Side-chain replacements in a minibinder against bacterial acylphosphatase

Target, a bacterial acylphosphatase: METRCYTVTGRVQGVGFRFTARQTARKLEIKGWVRNNPDGSVTVLAHAERHALDALESFLQRGPYGARVDGVDVEIVENTDVGEEFHVRH

Starting minibinder: MSKREIAEAKLKIMKKRVKVAKKISPKLAKKFEKLVKELKEIIEKGEYEKIPELQEKKDDVIDEGMLEIQENKKVMKEFGELYEEYYKVSQ

Co-folded model of the target and the binder:
């Protein structure tokens, strides 16, 4: 189990990115959240086994239809409150 | 473009979203119709500073509807084209 903080850049807001990320994360039993940032990027905080996180990362690189993902930066973080579910944070 | 002209262009795009949404979900179309009414009111009153909050609501409606939108390739393409049009006007 580890916690990763993803920063997704590109045309990634207003294209259903947050809800499709939530859908993917819940199927993978990943805990955490996704948020639109003021600068147009999307932050995804995800806590799970490495295999599940790798699968989520593959989705983030692709995005839903309508998105154009220009980059996915990853940082491993510690002692983060992720709760018991995956949710959209505002 | 003036603030009014940009807002009017966004209103036209939102009306197109209603039309496209009706093809797959009356519930989704009603959510966009509510945003059309809100944007009309913003334009009529000249309250352009409220547009960023409206854009957040618009993003929420799209996110909530994506499960239905992604199941129809033609509708997904139409929304993709509207995403591009909206992005251009917002610059």
């Amino acid at each position: 189990m580890e916690t990763r903080c993803y920063t997704v850049t590109g045309r990634v807001q207003g294209v259903g990115f947050r809800f499709t990320a939530r859908q993917t994360a819940r199927k993978l039993e990943i805990k955490g959240w996704v948020r639109n940032n003021p600068d147009g990027s999307v932050t995804v905080l995800a806590h799970a086994e490495r295999h599940a996180l790798d699968a989520l990362e593959s989705f983030l690189q692709r995005g839903p239809y309508g998105a154009r993902v220009d980059g996915v930066d990853v940082e491993i973080v510690e002692n983060t409150d992720v709760g018991e579910e995956f949710h959209v944070r505002h | 473009m003036s603030k009014r002209e940009i807002a009017e262009a966004k209103l036209k795009i939102m009306k197109k979203r209603v039309k496209v949404a009706k093809k797959i979900s009356p519930k989704l179309a009603k959510k966009f119709e509510k945003l059309v009414k809100e944007l009309k009111e913003i334009i009529e009153k000249g309250e352009y500073e409220k547009i960023p909050e409206l854009q957040e609501k618009k993003d929420d409606v799209i996110d909530e509807g994506m499960l239905e939108i992604q199941e129809n390739k033609k509708v997904m393409k139409e929304f993709g084209e509207l995403y591009e049009e909206y992005y251009k006007v917002s610059q």

All structures and binding effects described here were computed rather than measured and, however plausible, remain predictions.

Round 1. Asp63→Ala in helix 3 of the binder and Tyr83→Asn in helix 4 together decreased predicted affinity. Neither the starting design nor the variant could be placed reliably on the target, so no contacts explained the difference. The starting design remained the current lead.

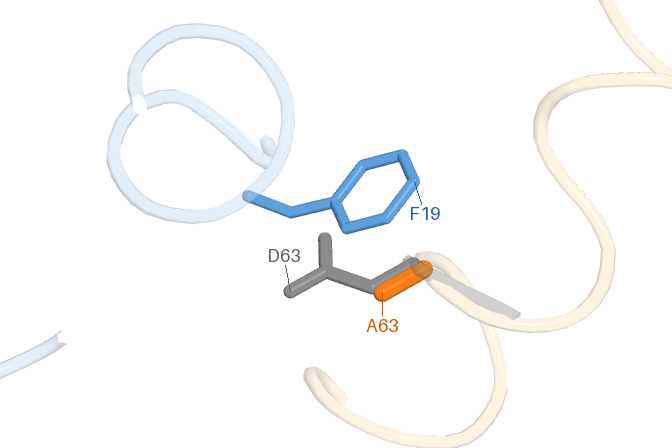
Asp63→Ala near target Phe19, with the old binder laid onto the new pose, the old side chain gray, the new one orange and the target blue. Throughout, dashed lines are the polar contacts of just the one model drawn; some don't hold up in repeat predictions, and the text doesn't count them.

Round 2. With Glu56→Arg and Asp60→Ser, computed binding went down. The pair removed two negative charges from helix 3 and added a positive one, but without a dependable model of either complex the loss could not be traced to an interaction.

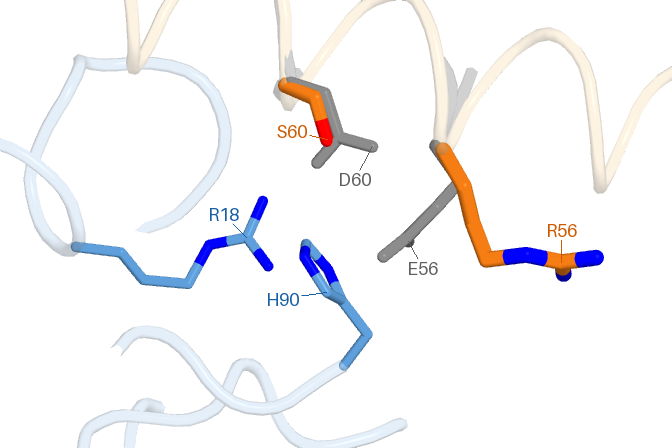
Glu56→Arg and Asp60→Ser, shown with target Arg18 and His90.

Round 3. The replacements Asp59→Leu and Asp63→His lowered predicted affinity and were not kept. The binding geometry was still uncertain. Every variant so far had removed an acidic side chain from helix 3, a tentative sign that negative charge there suited the target.

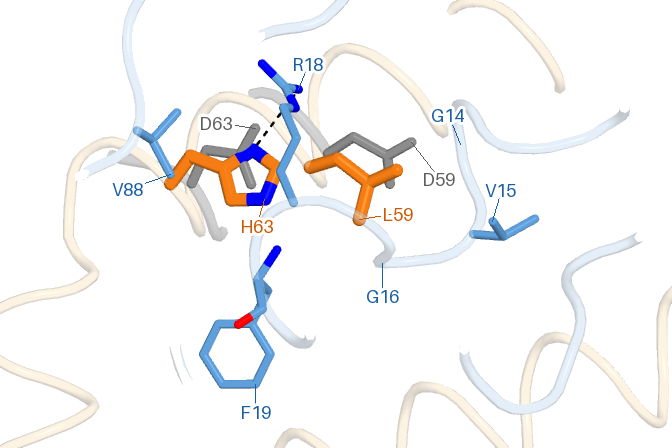
Asp59→Leu and Asp63→His near target Gly14, Val15, Gly16, Arg18 and Phe19, with the old binder superimposed on the new pose.

Round 4. Tyr83→Gln was made alone, and predicted affinity increased. The binder now took up a well-defined position, in which Gln83 hydrogen-bonded to the backbone of target Gln13 and rested against Gly14 and Val15 in the same loop. A slender, flexible side chain ending in an amide probably matched this exposed backbone better than a bulky aromatic ring. The variant became the current lead.

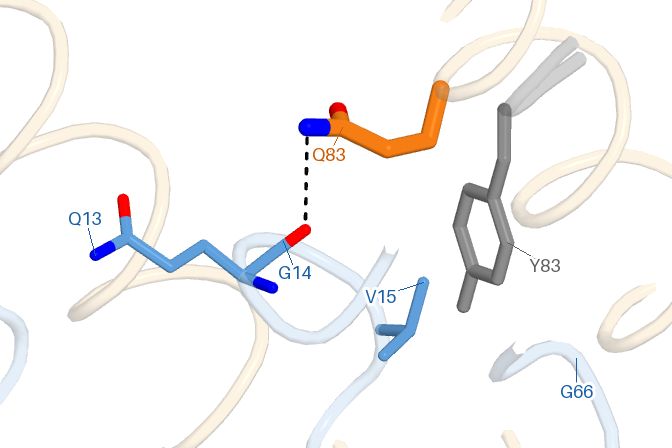
Tyr83→Gln beside target Gln13, Gly14, Val15 and Gly66.

Round 5. Glu56→Gln and Asp63→Ser sent computed binding sharply down. In the current lead, both acidic residues formed salt bridges with target Arg18, while Glu56 also lay against target His90 and Asp63 against target Arg18 and Phe19. The variant had no reliable placement. Neutral side chains can hydrogen-bond to arginine but cannot balance its charge, which may account for the loss.

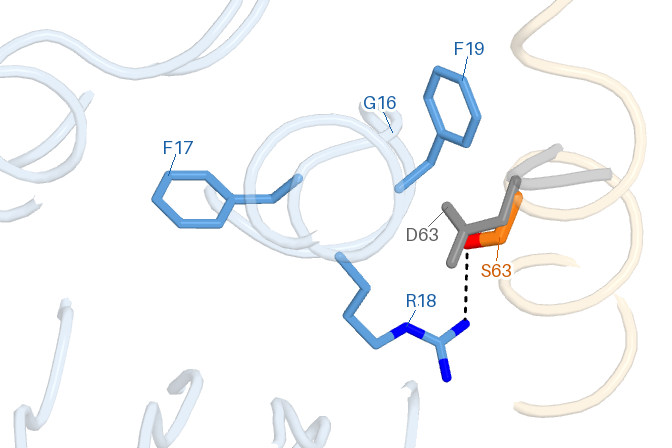
Asp63→Ser with target Gly16, Phe17, Arg18 and Phe19.

Round 6. When Asp63→Ala was combined with Tyr87→Asn, predicted affinity decreased greatly. Binder Tyr87 had leaned on target Arg11 and hydrogen-bonded to the backbone of target Val12 and Gln13. Asparagine was perhaps too short to reach this loop, and alanine could not keep the salt bridge to target Arg18. The modelled complex became uncertain, and either replacement could have been responsible.

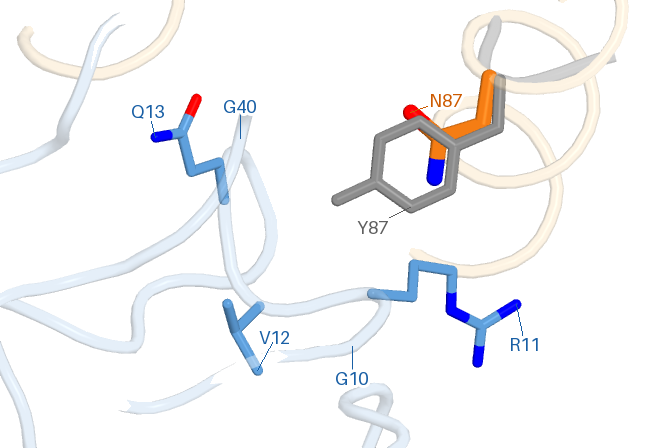
Tyr87→Asn near target Arg11, Val12 and Gln13, with the variant laid onto the earlier design's pose.

Round 7. Met66→Leu and Gln83→Pro were introduced together, and computed binding went down. Binder Met66 had been in contact with target Phe19, but the variant's contacts could not be assigned. Leucine keeps the hydrophobic character of methionine with less reach. Proline lacks the amide that engaged the backbone of target Gln13 and may also have distorted helix 4, although its effect was not isolated.

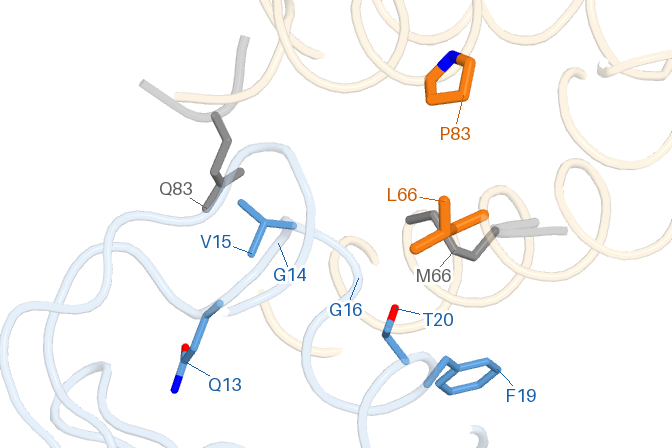
Met66→Leu and Gln83→Pro with target Gln13 to Gly16, Phe19 and Thr20.

Round 8. Pairing Asp63→Tyr with Glu84→Asp decreased predicted affinity. Both original residues had made salt bridges, Asp63 with target Arg18 and Glu84 with target Arg11. Tyrosine removed the first charge, while aspartate held the second on a shorter side chain. Either could have weakened a charge pair, but the variant gave no trustworthy arrangement to examine. The round 4 design remained the current lead.

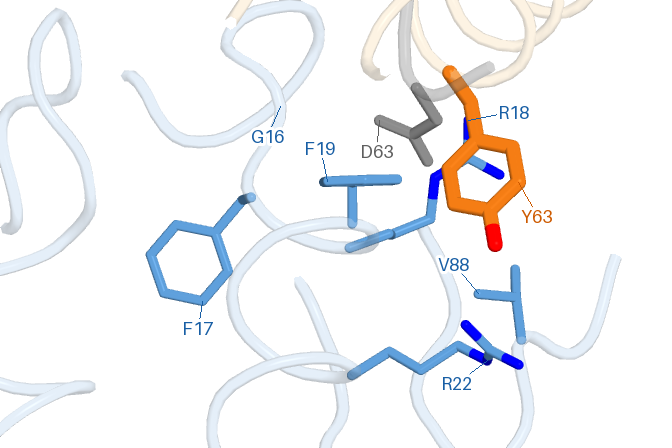
Asp63→Tyr among target Phe17, Arg18, Phe19 and Arg22.

Round 9. With Lys77→Ile and Gly80→Ala in helix 4, computed binding went up markedly. Previously, Lys77 had only grazed target Tyr65, and Gly80 had scarcely reached target Arg11. Both new side chains now sat against Tyr65. Elsewhere, binder Met66 gained contact with target Gly16, and binder Ile62 lost contact with target Gly14. Nonpolar surface against the tyrosine ring plausibly helped, as may alanine's greater preference for helices compared with glycine. Both replacements were carried forward, their separate contributions unknown.

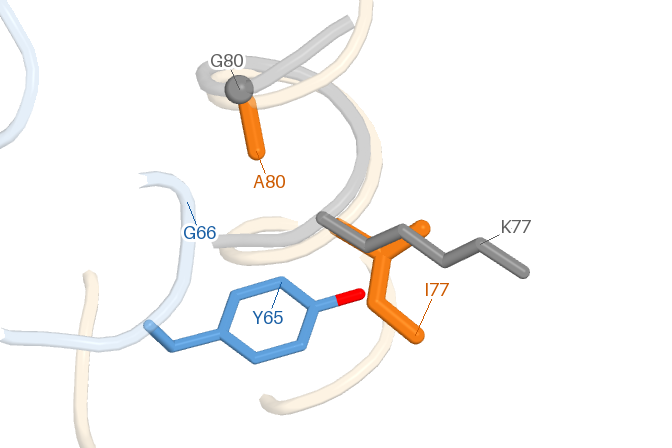
Lys77→Ile and Gly80→Ala next to target Tyr65 and Gly66.

Round 10. Glu56→Lys with Asp60→Thr produced a large decrease in predicted affinity. Glu56 and Asp60 had each paired with target Arg18 and touched target His90, to which Asp60 also hydrogen-bonded. The variant no longer adopted a clear binding position. Removing both carboxylates and placing a lysine near the arginine probably exchanged attraction for repulsion.

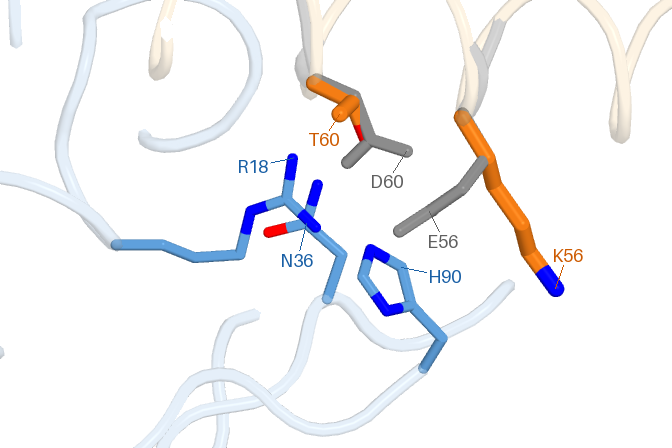
Glu56→Lys and Asp60→Thr with target Arg18, Asn36 and His90, the variant superimposed on the earlier design's pose.

Round 11. After Asp60→Leu and Asp63→Glu, computed binding went down steeply, and the complex could not be modelled with confidence. Leucine could reproduce neither the salt bridge to target Arg18 nor the hydrogen bond to target His90. Glutamate preserved the charge at binder position 63, so either that charge was insufficient without Asp60 or the longer side chain fitted poorly itself.

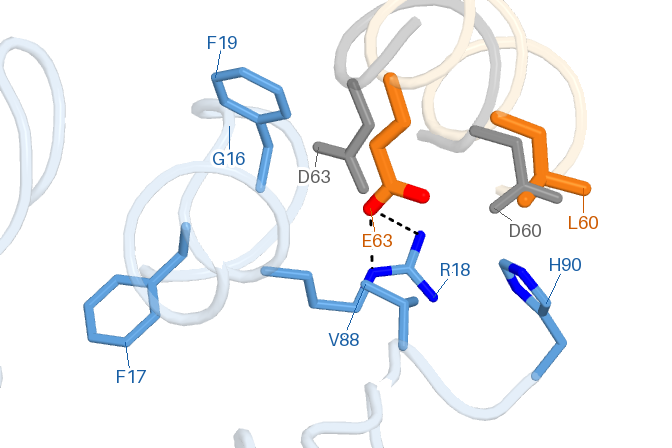
Asp60→Leu and Asp63→Glu near target Arg18, Phe19 and His90.

Round 12. The single replacement Gln83→Arg strongly decreased predicted affinity. Glutamine had fitted closely along target Gln13, Gly14 and Val15, whereas the arginine variant had no dependable placement. Arginine can also donate hydrogen bonds, but it was probably too long for this site, or its charge was unwelcome on a surface already bearing arginines.

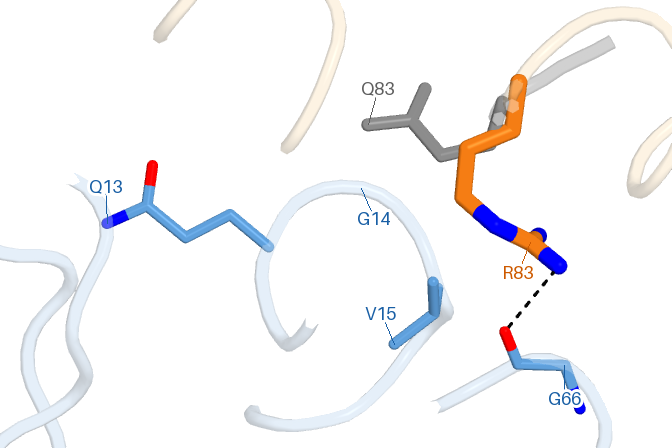
Gln83→Arg with target Gln13, Gly14, Val15 and Gly66.

Round 13. Ala80→Phe brought computed binding down. The phenylalanine kept contact with target Tyr65 and also reached target Val15, while binder Gln83 lost its own contact with Val15. In addition, binder Asp59 gained a hydrogen bond to the backbone of target Gly14, and binder Ile62 moved back against that glycine. Despite the new contacts, the large ring may have crowded Gln83 out of its preferred fit. The round 9 design stayed as the current lead.

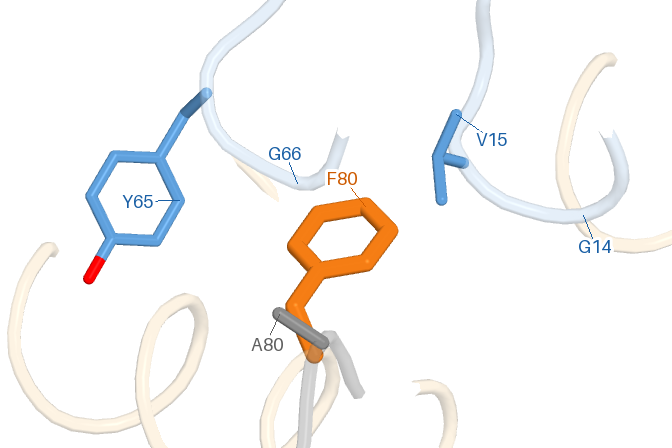
Ala80→Phe among target Gly14, Val15, Tyr65 and Gly66.

Round 14. Met76→His was made with Ile77→Lys, which restored the starting residue, and predicted affinity increased. Both positions touched target Tyr65 before and after. Binder Asp59 gained contact with target Gly14, while binder Met66 drew away from target Gly16 and binder Ala80 from Tyr65. These shifts did not clearly explain the gain. Histidine may pair well with the tyrosine ring, and lysine can lend it a hydrocarbon stem while leaving its charge in solvent. Isoleucine was evidently dispensable alongside His76, and the variant became the current lead.

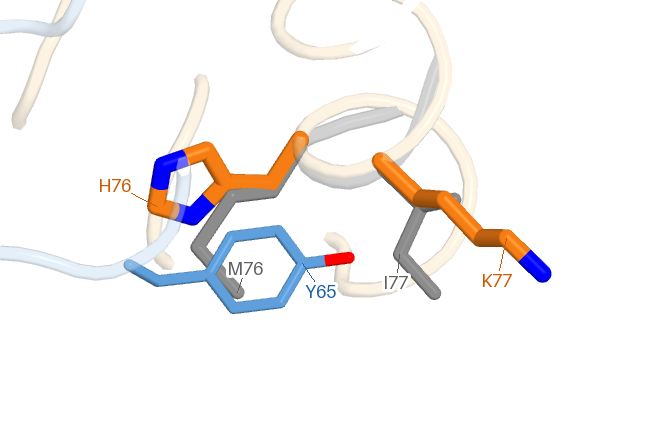
Met76→His and Ile77→Lys beside target Tyr65.

Round 15. Ala80→Glu and Tyr87→Phe together drove computed binding far down. Ala80 had only brushed target Tyr65 and Gly66, whereas glutamate lay against Gly66. Phe87 kept the contact with target Arg11. Binder Lys77 lost its contact with Tyr65 and, as in round 13, binder Gln83 left target Val15 while binder Ile62 met target Gly14. The recurrence suggested that larger residues at position 80 disturbed the fit, although removal of the Tyr87 hydroxyl may also have mattered.

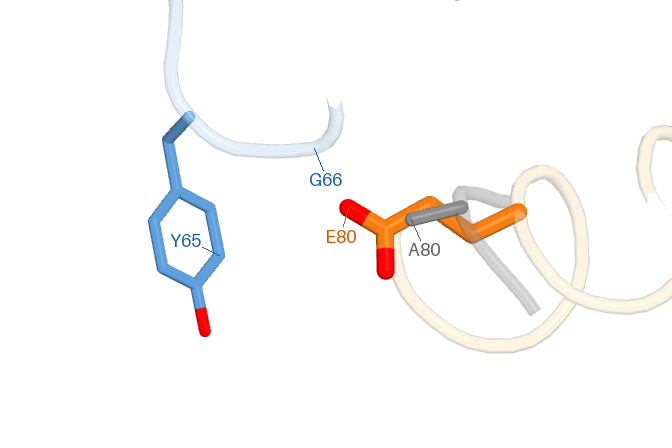
Ala80→Glu near target Tyr65 and Gly66.

Round 16. With Asp63→Trp and Met66→Ile, predicted affinity decreased substantially. Both original residues had rested on target Phe19, and Asp63 had also paired with target Arg18. No reliable complex emerged for the variant. Tryptophan put bulk in place of a charge, and the branched isoleucine may have adapted to Phe19 less readily than methionine. Neither replacement was kept.

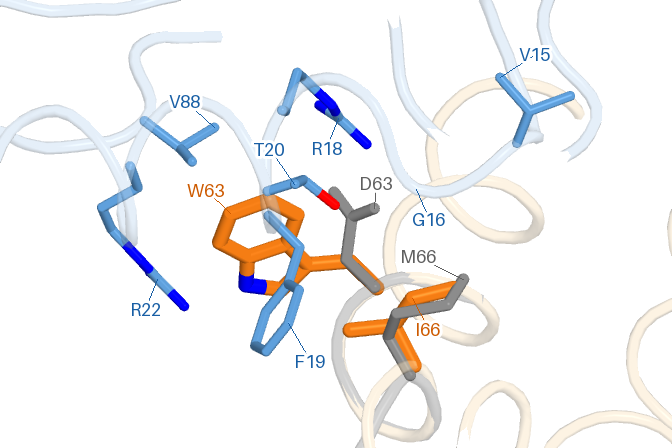
Asp63→Trp and Met66→Ile near target Gly16, Arg18, Phe19 and Thr20, with the variant laid onto the earlier design's pose.

The best design overall came from round 14. It differed from the start by Met76→His, Gly80→Ala and Tyr83→Gln, and its predicted affinity was far higher.

Final minibinder: MSKREIAEAKLKIMKKRVKVAKKISPKLAKKFEKLVKELKEIIEKGEYEKIPELQEKKDDVIDEGMLEIQENKKVHKEFAELQEEYYKVSQ

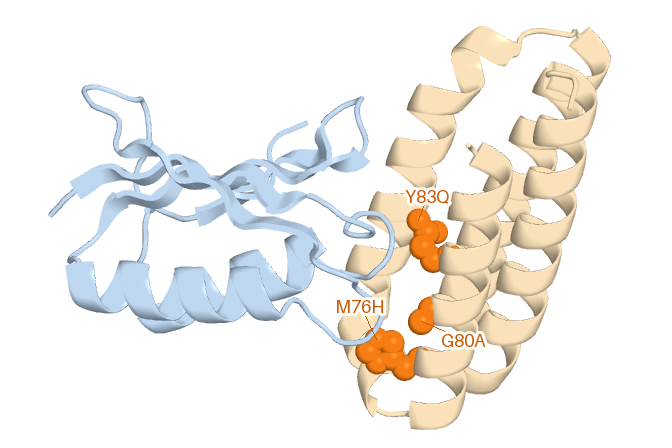
The whole final complex, with the target pale blue, the binder pale orange and the side chains that differ from the start as orange spheres.

On binder helix 3, the predictions favored an acidic face. Glu56, Asp60 and Asp63 formed salt bridges with target Arg18, Asp60 hydrogen-bonded to target His90, and Asp59 hydrogen-bonded to target Asn36 and, through its backbone, to Arg18. Further along the helix, the hydrophobic Met66 and Leu67 covered target Phe19. Every variant that altered this acidic group lost predicted affinity, although each carried two replacements, so the evidence applied to the group more than to any one member.

On binder helix 4, the predictions favored a neutral amide at position 83 against the target's Gln13 to Val15 loop, and a small residue, alanine, at position 80. These preferences were the best supported, because single replacements tested them. His76 and Lys77 supplied a ring and a long side chain to meet target Tyr65, while Glu84 and Tyr87 lay against target Arg11. The computed results argued against neutralizing or reversing the charge facing Arg18, placing tyrosine, arginine or probably proline at position 83, and adding bulk beyond alanine at position 80, even where that created new contacts.